# What helps a nanobody bind a SnoaL-like domain protein?

The target is a SnoaL-like domain-containing protein from Gammaproteobacteria, and the binder is a nanobody. Residues are numbered sequentially along each chain shown.

Target sequence: MDIEFAKNFSEEWIAAWNCHDIEQIISHYAAELEFTSPLIVARYADPDGTIYSREKLREYFLIGLTNNPALVFKLKQLLLGVNSLTLYYQNARGGETAECFEFNQNNKVIRSVSCYSF

Starting nanobody: EVQLVESGGGLVQAGGSLRLSCAASGSISRILASRWYRQAPGKQRELVASISRRGRIKYVDSVKGRFTISRDNAENTLYLQMNSLKPEDTAVYYCWDLRYSDSEKEYWGQGTQVTVSS

Here is the predicted structure of the unmutated complex.
């Protein structure tokens, strides 16, 4: 994983969420993807817990922004992997999220997994 | 546009095995995910197994270790190998595809009956 890309992605992704800019947030993602979260399981009563397209992910993220109008993420750590990275950050309610991202050759997210503290 | 047809259901003794198939035909578009659902009499339809385009697999706990989902992309066919069948597995089994062309679309099969006698 290119360190300079990873640093820039982390800063831009966090800033986009903190500006509540859905178009900037979603611009990081490929049109077809797999985004898995326990919050998707809970919200949709769907044990698969996965969203498969950017258009549906946009809708899901808008719900998160709408339900959290004071949302601010605070990045705690950037972790690098193989064609992947993880952002560990303080989420909107004082807990922590570890969010893993995998990228395609165009530097768009094709897979993401959200993991939450209790 | 896309038609799904299940086959392979039937009557089997407890402890037996069945292999379900779901053939896709028509205007075949790009697959995002495939699933098997089941619905027992008087109960809600429930997820059994899921496989994503990238090959990520999920099972509900009640079938884990006994059932195996797989997909043959060249033949546009989804499979469910069901081993160690129990009377509690008696249900109508449905295949489900999520596909993408200009948007996401869900497709359902007609269902195939599986009956497990004690």
């Amino acid at each position: 994983m290119d360190i300079e890309f990873a640093k820039n992605f982390s800063e831009e992704w966090i800033a986009a969420w903190n500006c509540h800019d859905i178009e900037q947030i979603i611009s990081h993602y490929a049109a077809e993807l797999e985004f898995t979260s326990p919050l998707i399981v809970a919200r949709y009563a769907d044990p698969d817990g996965t969203i498969y397209s950017r258009e549906k992910l946009r809708e899901y993220f808008l719900i998160g922004l709408t339900n959290n109008p004071a949302l601010v993420f605070k990045l705690k750590q950037l972790l690098l992997g193989v064609n992947s990275l993880t952002l560990y950050y303080q989420n909107a309610r004082g807990g922590e999220t570890a969010e893993c991202f995998e990228f395609n050759q165009n530097n768009k997210v094709i897979r993401s997994v959200s993991c939450y503290s209790f | 546009e896309v038609q799904l047809v299940e086959s392979g259901g039937g009557l089997v003794q407890a402890g037996g095995s069945l292999r379900l198939s779901c053939a896709a035909s028509g205007s075949i578009s790009r697959i995002l995910a495939s699933r098997w659902y089941r619905q027992a009499p008087g109960k809600q339809r429930e997820l059994v197994a899921s496989i994503s385009r990238r090959g990520r697999i999920k099972y509900v706990d009640s079938v884990k270790g006994r059932f195996t989902i797989s997909r043959d992309n060249a033949e546009n066919t989804l499979y469910l190998q069901m081993n160690s069948l129990k009377p509690e597995d008696t249900a109508v089994y449905y295949c489900w595809d999520l596909r993408y062309s200009d948007s996401e679309k869900e497709y359902w099969g007609q269902g195939t009956q599986v009956t497990v006698s004690s």

Every structure and outcome below is a computed prediction, and none has been checked by experiment.

## First substitutions in the CDR loops

The first design changed Arg30 to Tyr in CDR1, swapping a long, positively charged side chain for an aromatic one. Binding verdict, Arg30 to Tyr in the binder: predicted to be worse. The starting complex was not placed reliably by the modelling, and neither was this one, so there were no trustworthy contacts to explain the drop. Arg30 stayed.

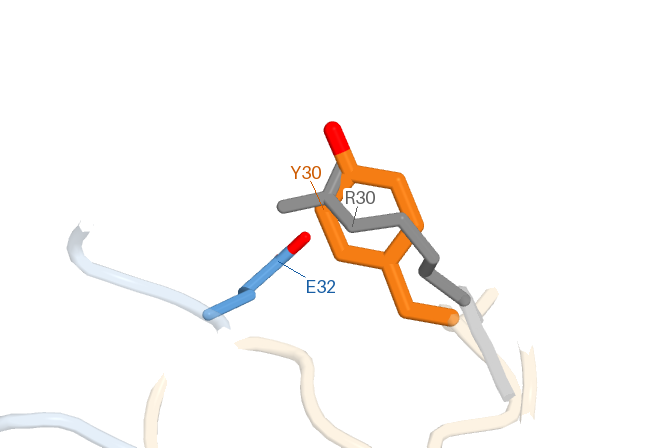
Close-up of the binder's Arg30 to Tyr substitution, with the old side chain in gray, the new one in orange and the target's Glu32 in blue. Dashes in these pictures mark polar contacts in a single prediction; the text follows the consensus of the predictions, so the two can differ.

The second design carried two substitutions, Arg53 to Leu in CDR2 and Leu98 to Ile in CDR3. The first removes a positive charge; the second only reshapes a greasy side chain. It was through Arg53 to Leu and Leu98 to Ile together that the binder was modified, and its predicted affinity for the target fell. The pose was again too uncertain to interpret, and nothing here separates the two changes. Neither was kept.

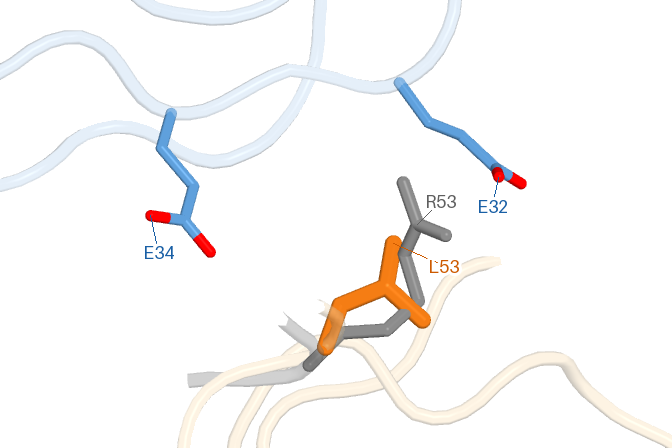
Close-up of the binder's Arg53 to Leu substitution, with the target's Glu32 and Glu34.

Next came Ala33 to Val in CDR1, a small nonpolar residue exchanged for a slightly larger one. Predicted binding to the target after Ala33 to Val was about unchanged. With no dependable pose on either side of the comparison, the contacts could not say why. The best design so far was still the starting one.

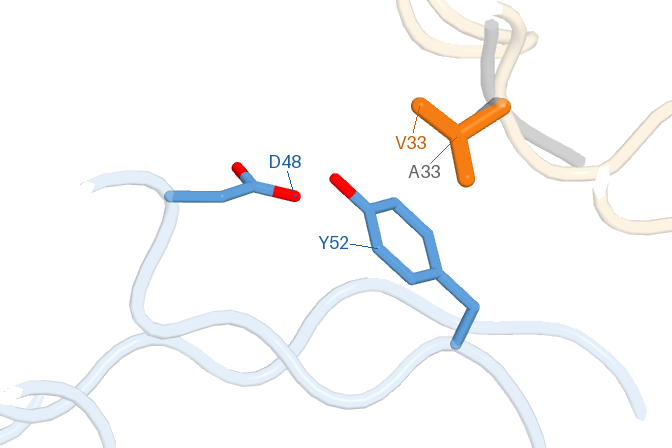
Close-up of the binder's Ala33 to Val substitution, with the target's Asp48 and Tyr52.

The fourth design changed Arg54 to Leu in CDR2, giving up a positive charge for a compact nonpolar side chain. The predicted effect of Arg54 to Leu on binding was positive, and it became the best design so far. What Arg54 had been doing is unknown, because the earlier pose was unreliable. In the new model, Leu54 made a hydrogen bond from its own backbone to the target's Glu34, and its side chain rested against Glu34 and Arg111. One plausible reason is charge: leucine does not put a second positive group near the target's Arg111.

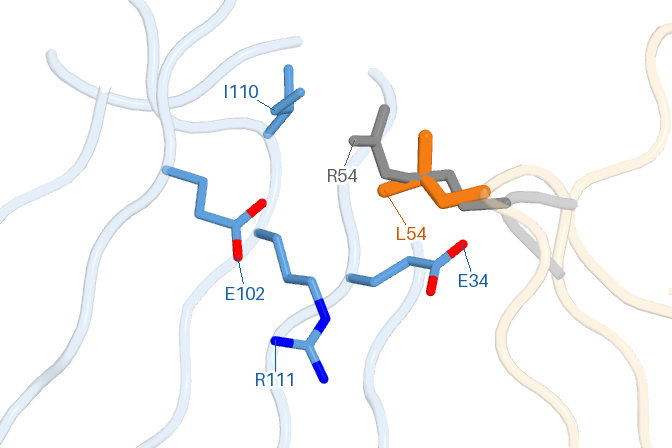
Close-up of the binder's Arg54 to Leu substitution, with the target's Glu34, Glu102, Ile110 and Arg111.

## CDR3 position 104 and CDR1 position 35

With Leu54 in place, Glu104 to Arg was tried in CDR3, reversing the charge of the side chain. The modelled complex suggested that Glu104 to Arg, versus the best design so far, greatly loosened binding to the target. Glu104 had been hydrogen-bonded to both the backbone and the side chain of the target's Ser53, while also lying against Ser53 and Lys56. The arginine variant had no reliable pose. Bringing a positive charge towards the target's Lys56 was probably unfavorable. Glu104 stayed.

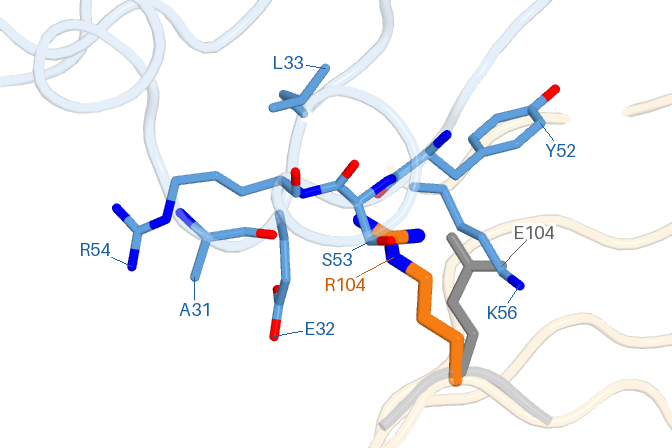
Close-up of the binder's Glu104 to Arg substitution, laid onto the earlier design's pose, with the target's Ala31, Glu32, Leu33, Tyr52, Ser53, Arg54 and Lys56.

The following design changed Arg35 to Tyr in CDR1, replacing a charged side chain with a neutral aromatic one. In the Arg35 to Tyr variant, the predicted interaction with the target was severely weakened. Arg35 had formed salt bridges with two of the target's acids, Asp46 and Asp48, and had also packed against Asp48. Tyrosine has no positive charge with which to replace those salt bridges, which likely accounts for much of the loss. The variant was dropped.

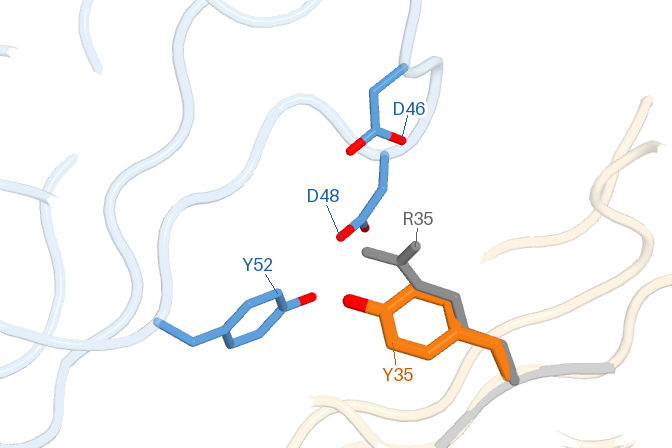
Close-up of the binder's Arg35 to Tyr substitution, laid onto the earlier design's pose, with the target's Asp46, Asp48 and Tyr52.

The same position was then given a flexible, nonpolar side chain: Arg35 to Met. Binding verdict, Arg35 to Met in the binder: predicted to be much worse. The starting contacts were the same, salt bridges to the target's Asp46 and Asp48, and methionine cannot form them either. Tyrosine and methionine differ in shape but both lack charge, so the missing charge is the likeliest common cause. Arg35 was retained.

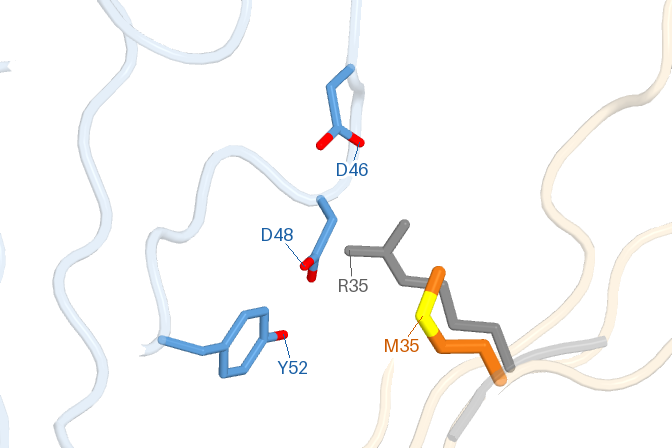
Close-up of the binder's Arg35 to Met substitution, laid onto the earlier design's pose, with the target's Asp46, Asp48 and Tyr52.

Back in CDR3, Glu104 to Asn offered a shorter side chain that is neutral but still polar. It was through Glu104 to Asn that the binder was modified, and its predicted affinity for the target fell sharply. Asparagine can hydrogen-bond, yet the modelling found no dependable arrangement in which it replaced glutamate's contacts with the target's Ser53 and Lys56. The lost negative charge and the shorter reach may both have mattered. Glu104 stayed again.

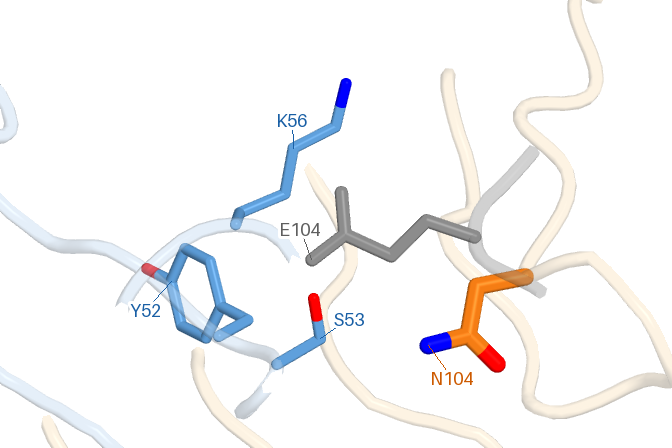
Close-up of the binder's Glu104 to Asn substitution, with the target's Tyr52, Ser53 and Lys56.

## Along CDR2, with a return to positions 33 and 104

In CDR2, Arg53 to Lys kept the positive charge but changed the group that carries it. Predicted binding to the target after Arg53 to Lys was improved, and this became the best design so far. The listed contacts were identical before and after: a salt bridge to the target's Glu32 and a hydrogen bond from the residue's own backbone to Glu34. They show that lysine can fill arginine's role, but not why it scored as an improvement.

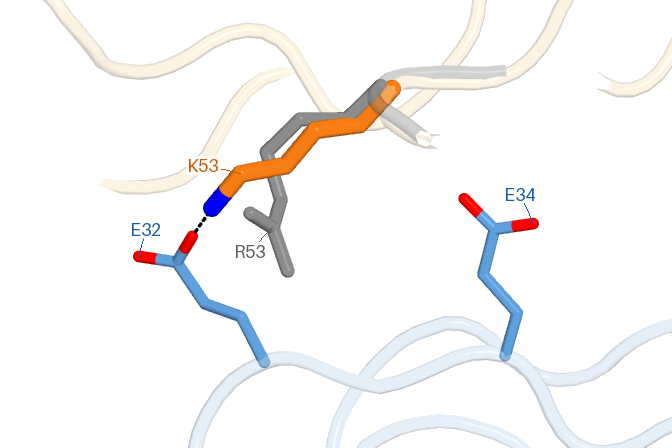
Close-up of the binder's Arg53 to Lys substitution, with the target's Glu32 and Glu34.

Lys53 to His followed at the same position. The predicted effect of Lys53 to His on binding was strongly negative. Lysine's salt bridge to the target's Glu32 and its backbone hydrogen bond to Glu34 could no longer be placed with confidence. Histidine is shorter and mostly uncharged at neutral pH, so it is probably a poor partner for Glu32. Lys53 was kept.

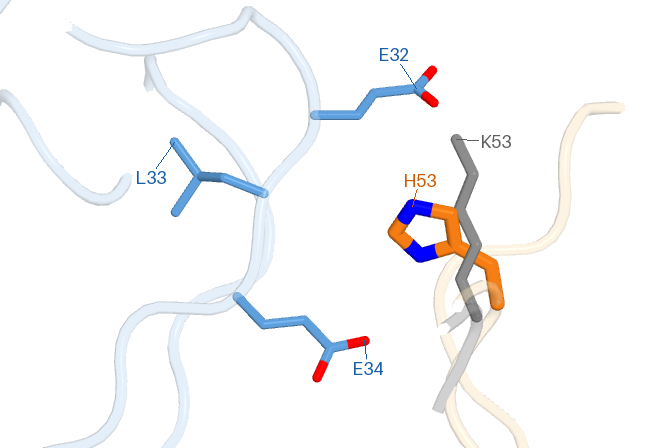
Close-up of the binder's Lys53 to His substitution, with the target's Glu32, Leu33 and Glu34.

Arg56 to Gly, also in CDR2, removed a whole side chain. The modelled complex suggested that Arg56 to Gly, versus the best design so far, left binding to the target about the same. That is notable, because Arg56 had made a salt bridge to the target's Glu34, a hydrogen bond to Thr50 and a packing contact with Arg111. Glycine held no steady contact. Elsewhere, however, the binder's Ser50 gained a hydrogen bond to the target's Asp48, Lys58 gained a salt bridge to Asp48 while leaving Pro47, and Tyr100 gained a hydrogen bond to Glu55. These gains, plus relief from the like charge of the target's Arg111, may have offset the loss. Arg56 remained.

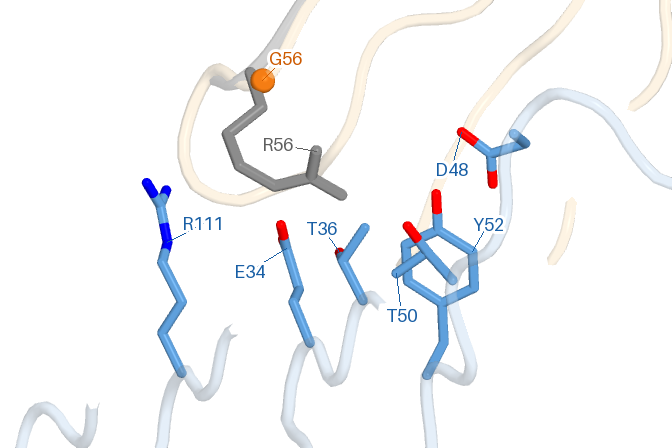
Close-up of the binder's Arg56 to Gly substitution, with the target's Glu34, Thr36, Asp48, Thr50, Tyr52 and Arg111.

The next design combined Ala33 to Gly in CDR1 with Glu104 to Trp in CDR3. In the Ala33 to Gly and Glu104 to Trp variant, the predicted interaction with the target was severely weakened. Ala33 had packed on the target's Tyr52, and Glu104 had hydrogen-bonded to Ser53 and packed on Lys56; neither replacement was placed reliably. Tryptophan lacks the negative charge of Glu104, which may have contributed, but the pair was not tested separately. Both original residues stayed.

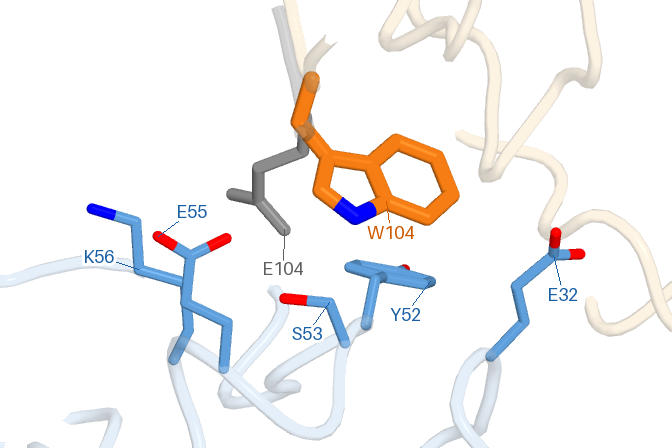
Close-up of the binder's Glu104 to Trp substitution, laid onto the earlier design's pose, with the target's Glu32, Tyr52, Ser53, Glu55 and Lys56.

Further along CDR2, Lys58 to Tyr traded a charged chain for an aromatic ring. Binding verdict, Lys58 to Tyr in the binder: predicted to be improved, making this the best design so far. Lys58 had lain against the target's Pro47 and Asp48; Tyr58 packed on Pro47 alone. Aromatic rings generally pack well against proline, which may outweigh the lost contact with Asp48.

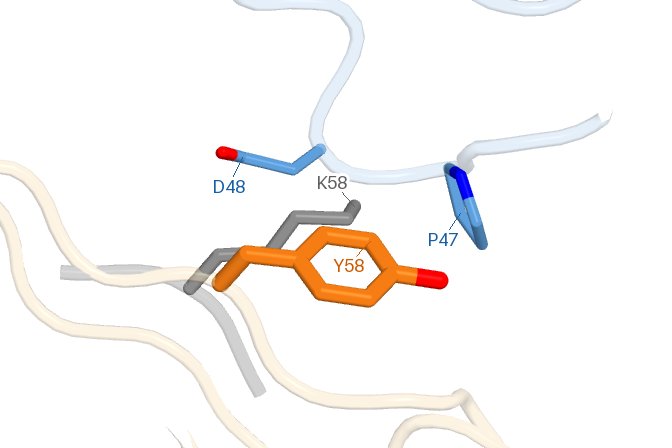
Close-up of the binder's Lys58 to Tyr substitution, with the target's Pro47 and Asp48.

## Three loops against Glu34, Asp48, Tyr52 and Ser53

Glu104 to Val then put a small, nonpolar side chain at the CDR3 position. It was through Glu104 to Val that the binder was modified, and its predicted affinity for the target fell sharply. The hydrogen bond to the target's Ser53 and the packing on Ser53 and Lys56 gave way to slight contact with Ser53 and Glu55. A new hydrogen bond from the binder's Ser50 to Asp48 did not make up for this. Valine can neither hydrogen-bond through its side chain nor supply a negative charge, a likely reason for the loss. Glu104 was kept.

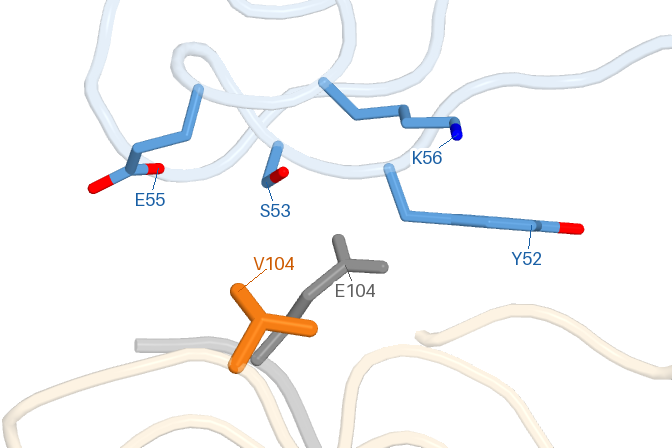
Close-up of the binder's Glu104 to Val substitution, with the target's Tyr52, Ser53, Glu55 and Lys56.

Two substitutions came next, Ala33 to Val in CDR1 and Ser50 to Leu in CDR2. Predicted binding to the target after Ala33 to Val and Ser50 to Leu was improved, and both were carried forward in the best design so far. Val33 packed on the target's Tyr52, just as Ala33 had. Leu50 packed on Asp48, where Ser50 had made only marginal contact with Asp48 and Tyr52. Glu104 also gained a hydrogen bond to the backbone of Ser53, while the binder's Ser52 lost its packing on Tyr52. Leucine's larger side chain may have helped, but this design alone could not divide the credit.

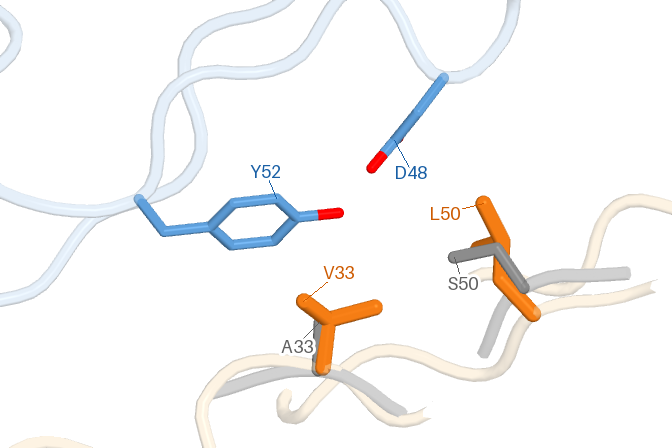
Close-up of the binder's Ala33 to Val and Ser50 to Leu substitutions, with the target's Asp48 and Tyr52.

Leu50 to Ser then restored the serine while keeping Val33. The predicted effect of Leu50 to Ser on binding was negative. Packing on the target's Asp48 shrank to a marginal touch, probably because serine is smaller. This comparison isolates position 50 and suggests that Leu50 supplied at least part of the preceding gain. Leucine stayed.

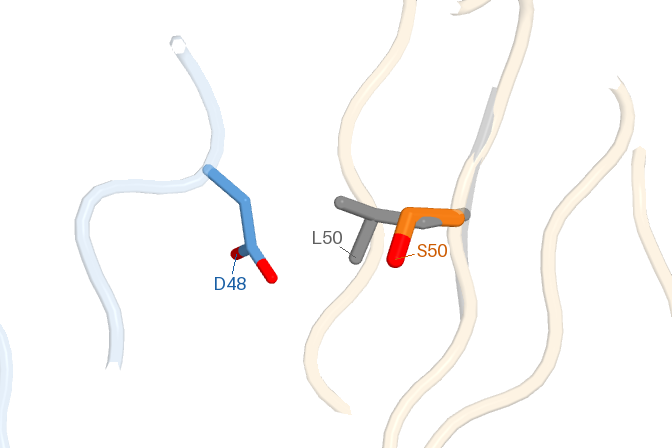
Close-up of the binder's Leu50 to Ser substitution, with the target's Asp48.

Ser52 to Phe placed a bulky aromatic ring in the middle of CDR2. The modelled complex suggested that Ser52 to Phe, versus the best design so far, greatly loosened binding to the target. Ser52 had hydrogen-bonded to the target's Glu34, and the phenylalanine variant had no reliable pose. Phenylalanine's side chain is much larger and cannot hydrogen-bond, so either property could be to blame. Ser52 was retained.

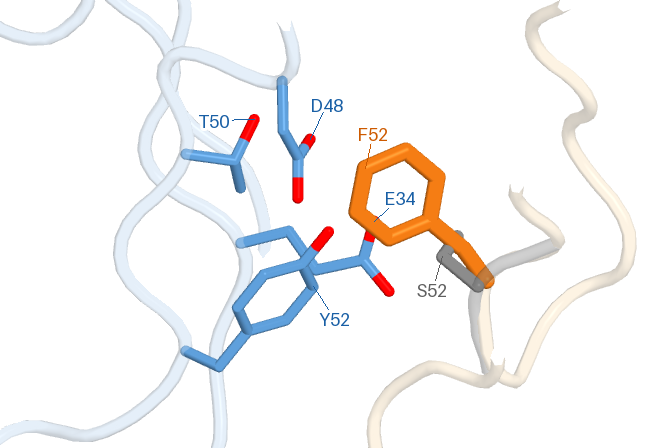
Close-up of the binder's Ser52 to Phe substitution, laid onto the earlier design's pose, with the target's Glu34, Asp48, Thr50 and Tyr52.

Another CDR2 design paired Ser52 to His with Lys53 to Tyr. In the Ser52 to His and Lys53 to Tyr variant, the predicted interaction with the target was severely weakened. Before the change, Ser52 had hydrogen-bonded to the target's Glu34 and Lys53 had formed a salt bridge to Glu32. Neither new side chain was placed dependably. Losing lysine's charge opposite Glu32 probably hurt, though the share of each substitution is unknown. Both were rejected.

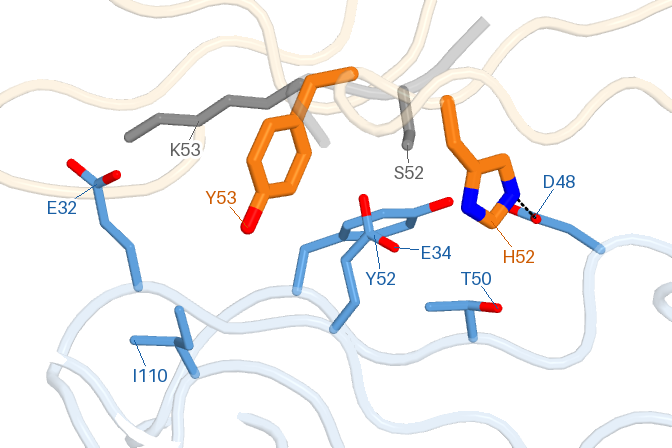
Close-up of the binder's Ser52 to His and Lys53 to Tyr substitutions, with the target's Glu32, Glu34, Asp48, Thr50, Tyr52 and Ile110.

Leu32 to Ile in CDR1 was combined with Glu104 to Asp in CDR3, two conservative changes on paper. Binding verdict, Leu32 to Ile and Glu104 to Asp in the binder: predicted to be much worse. Ile32 kept its packing on the target's Tyr52 but lost Glu32. Asp104 barely met Ser53, losing both hydrogen bonds and the contact with Lys56. The binder's Arg30 also stopped packing on Glu32, and Tyr100 on Ser53. Aspartate keeps the charge but is shorter, so reach may matter at position 104, although the pairing leaves this uncertain. Neither change was kept.

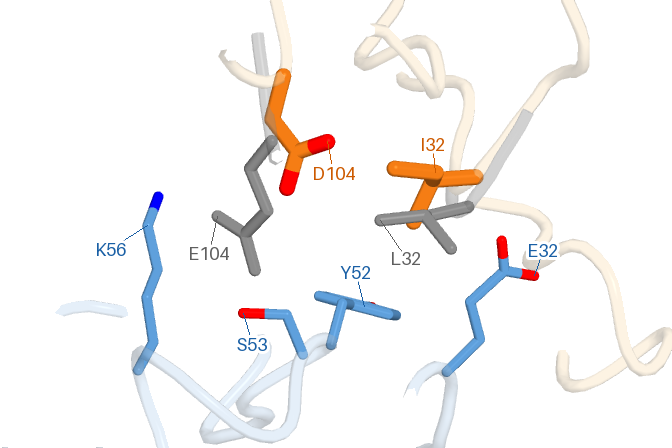
Close-up of the binder's Leu32 to Ile and Glu104 to Asp substitutions, with the target's Glu32, Tyr52, Ser53 and Lys56.

The best design overall was therefore the one carrying Val33, Leu50, Lys53, Leu54 and Tyr58. It was predicted to bind far better than the starting nanobody, with a confidently modelled interface.

Final nanobody: EVQLVESGGGLVQAGGSLRLSCAASGSISRILVSRWYRQAPGKQRELVALISKLGRIYYVDSVKGRFTISRDNAENTLYLQMNSLKPEDTAVYYCWDLRYSDSEKEYWGQGTQVTVSS

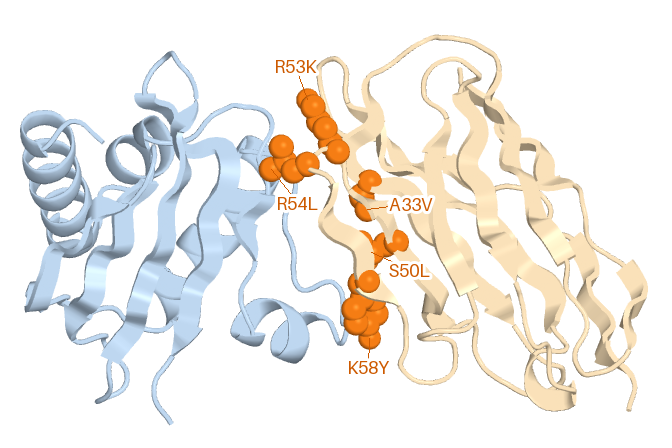
The whole final complex, with the target in pale blue, the binder in pale orange and the side chains that differ from the start shown as orange spheres.

## What this target wants from a binder

The predictions favor positive charge opposite the target's acidic residues. Arg35, facing Asp46 and Asp48, tolerated neither tyrosine nor methionine. At position 53, opposite Glu32, lysine was preferred to arginine, and histidine was much worse. Arg30 also formed a salt bridge to Glu32 in the final model, and tyrosine there was predicted to be worse.

The reverse applies beside the target's Ser53 and Lys56, where the binder's Glu104 was the most heavily tested residue. Arginine, asparagine and valine each cost a great deal on their own, and tryptophan and aspartate did so in combination with other changes. The predictions favor a side chain with both negative charge and glutamate's length.

Between these charged points, fit appears to matter. Leucine was favored at position 54 against Glu34 and Arg111, and at position 50 against Asp48, while tyrosine was favored at 58 against Pro47. Position 52 is best left as a small serine near Glu34: phenylalanine was strongly disfavored, and histidine failed in a pair. Leu32, packed on Glu32 and Tyr52, is a sensible residue to keep, but isoleucine was never tested there alone.

Not every contact carried equal weight. Removing Arg56 made little predicted difference when tested, despite its several contacts, and valine at 33 was about neutral by itself. For a new binder, the predictions favor securing Arg35, Lys53 and Glu104 first, then improving the nonpolar packing around them, while avoiding neutral replacements at those three positions and bulk at position 52.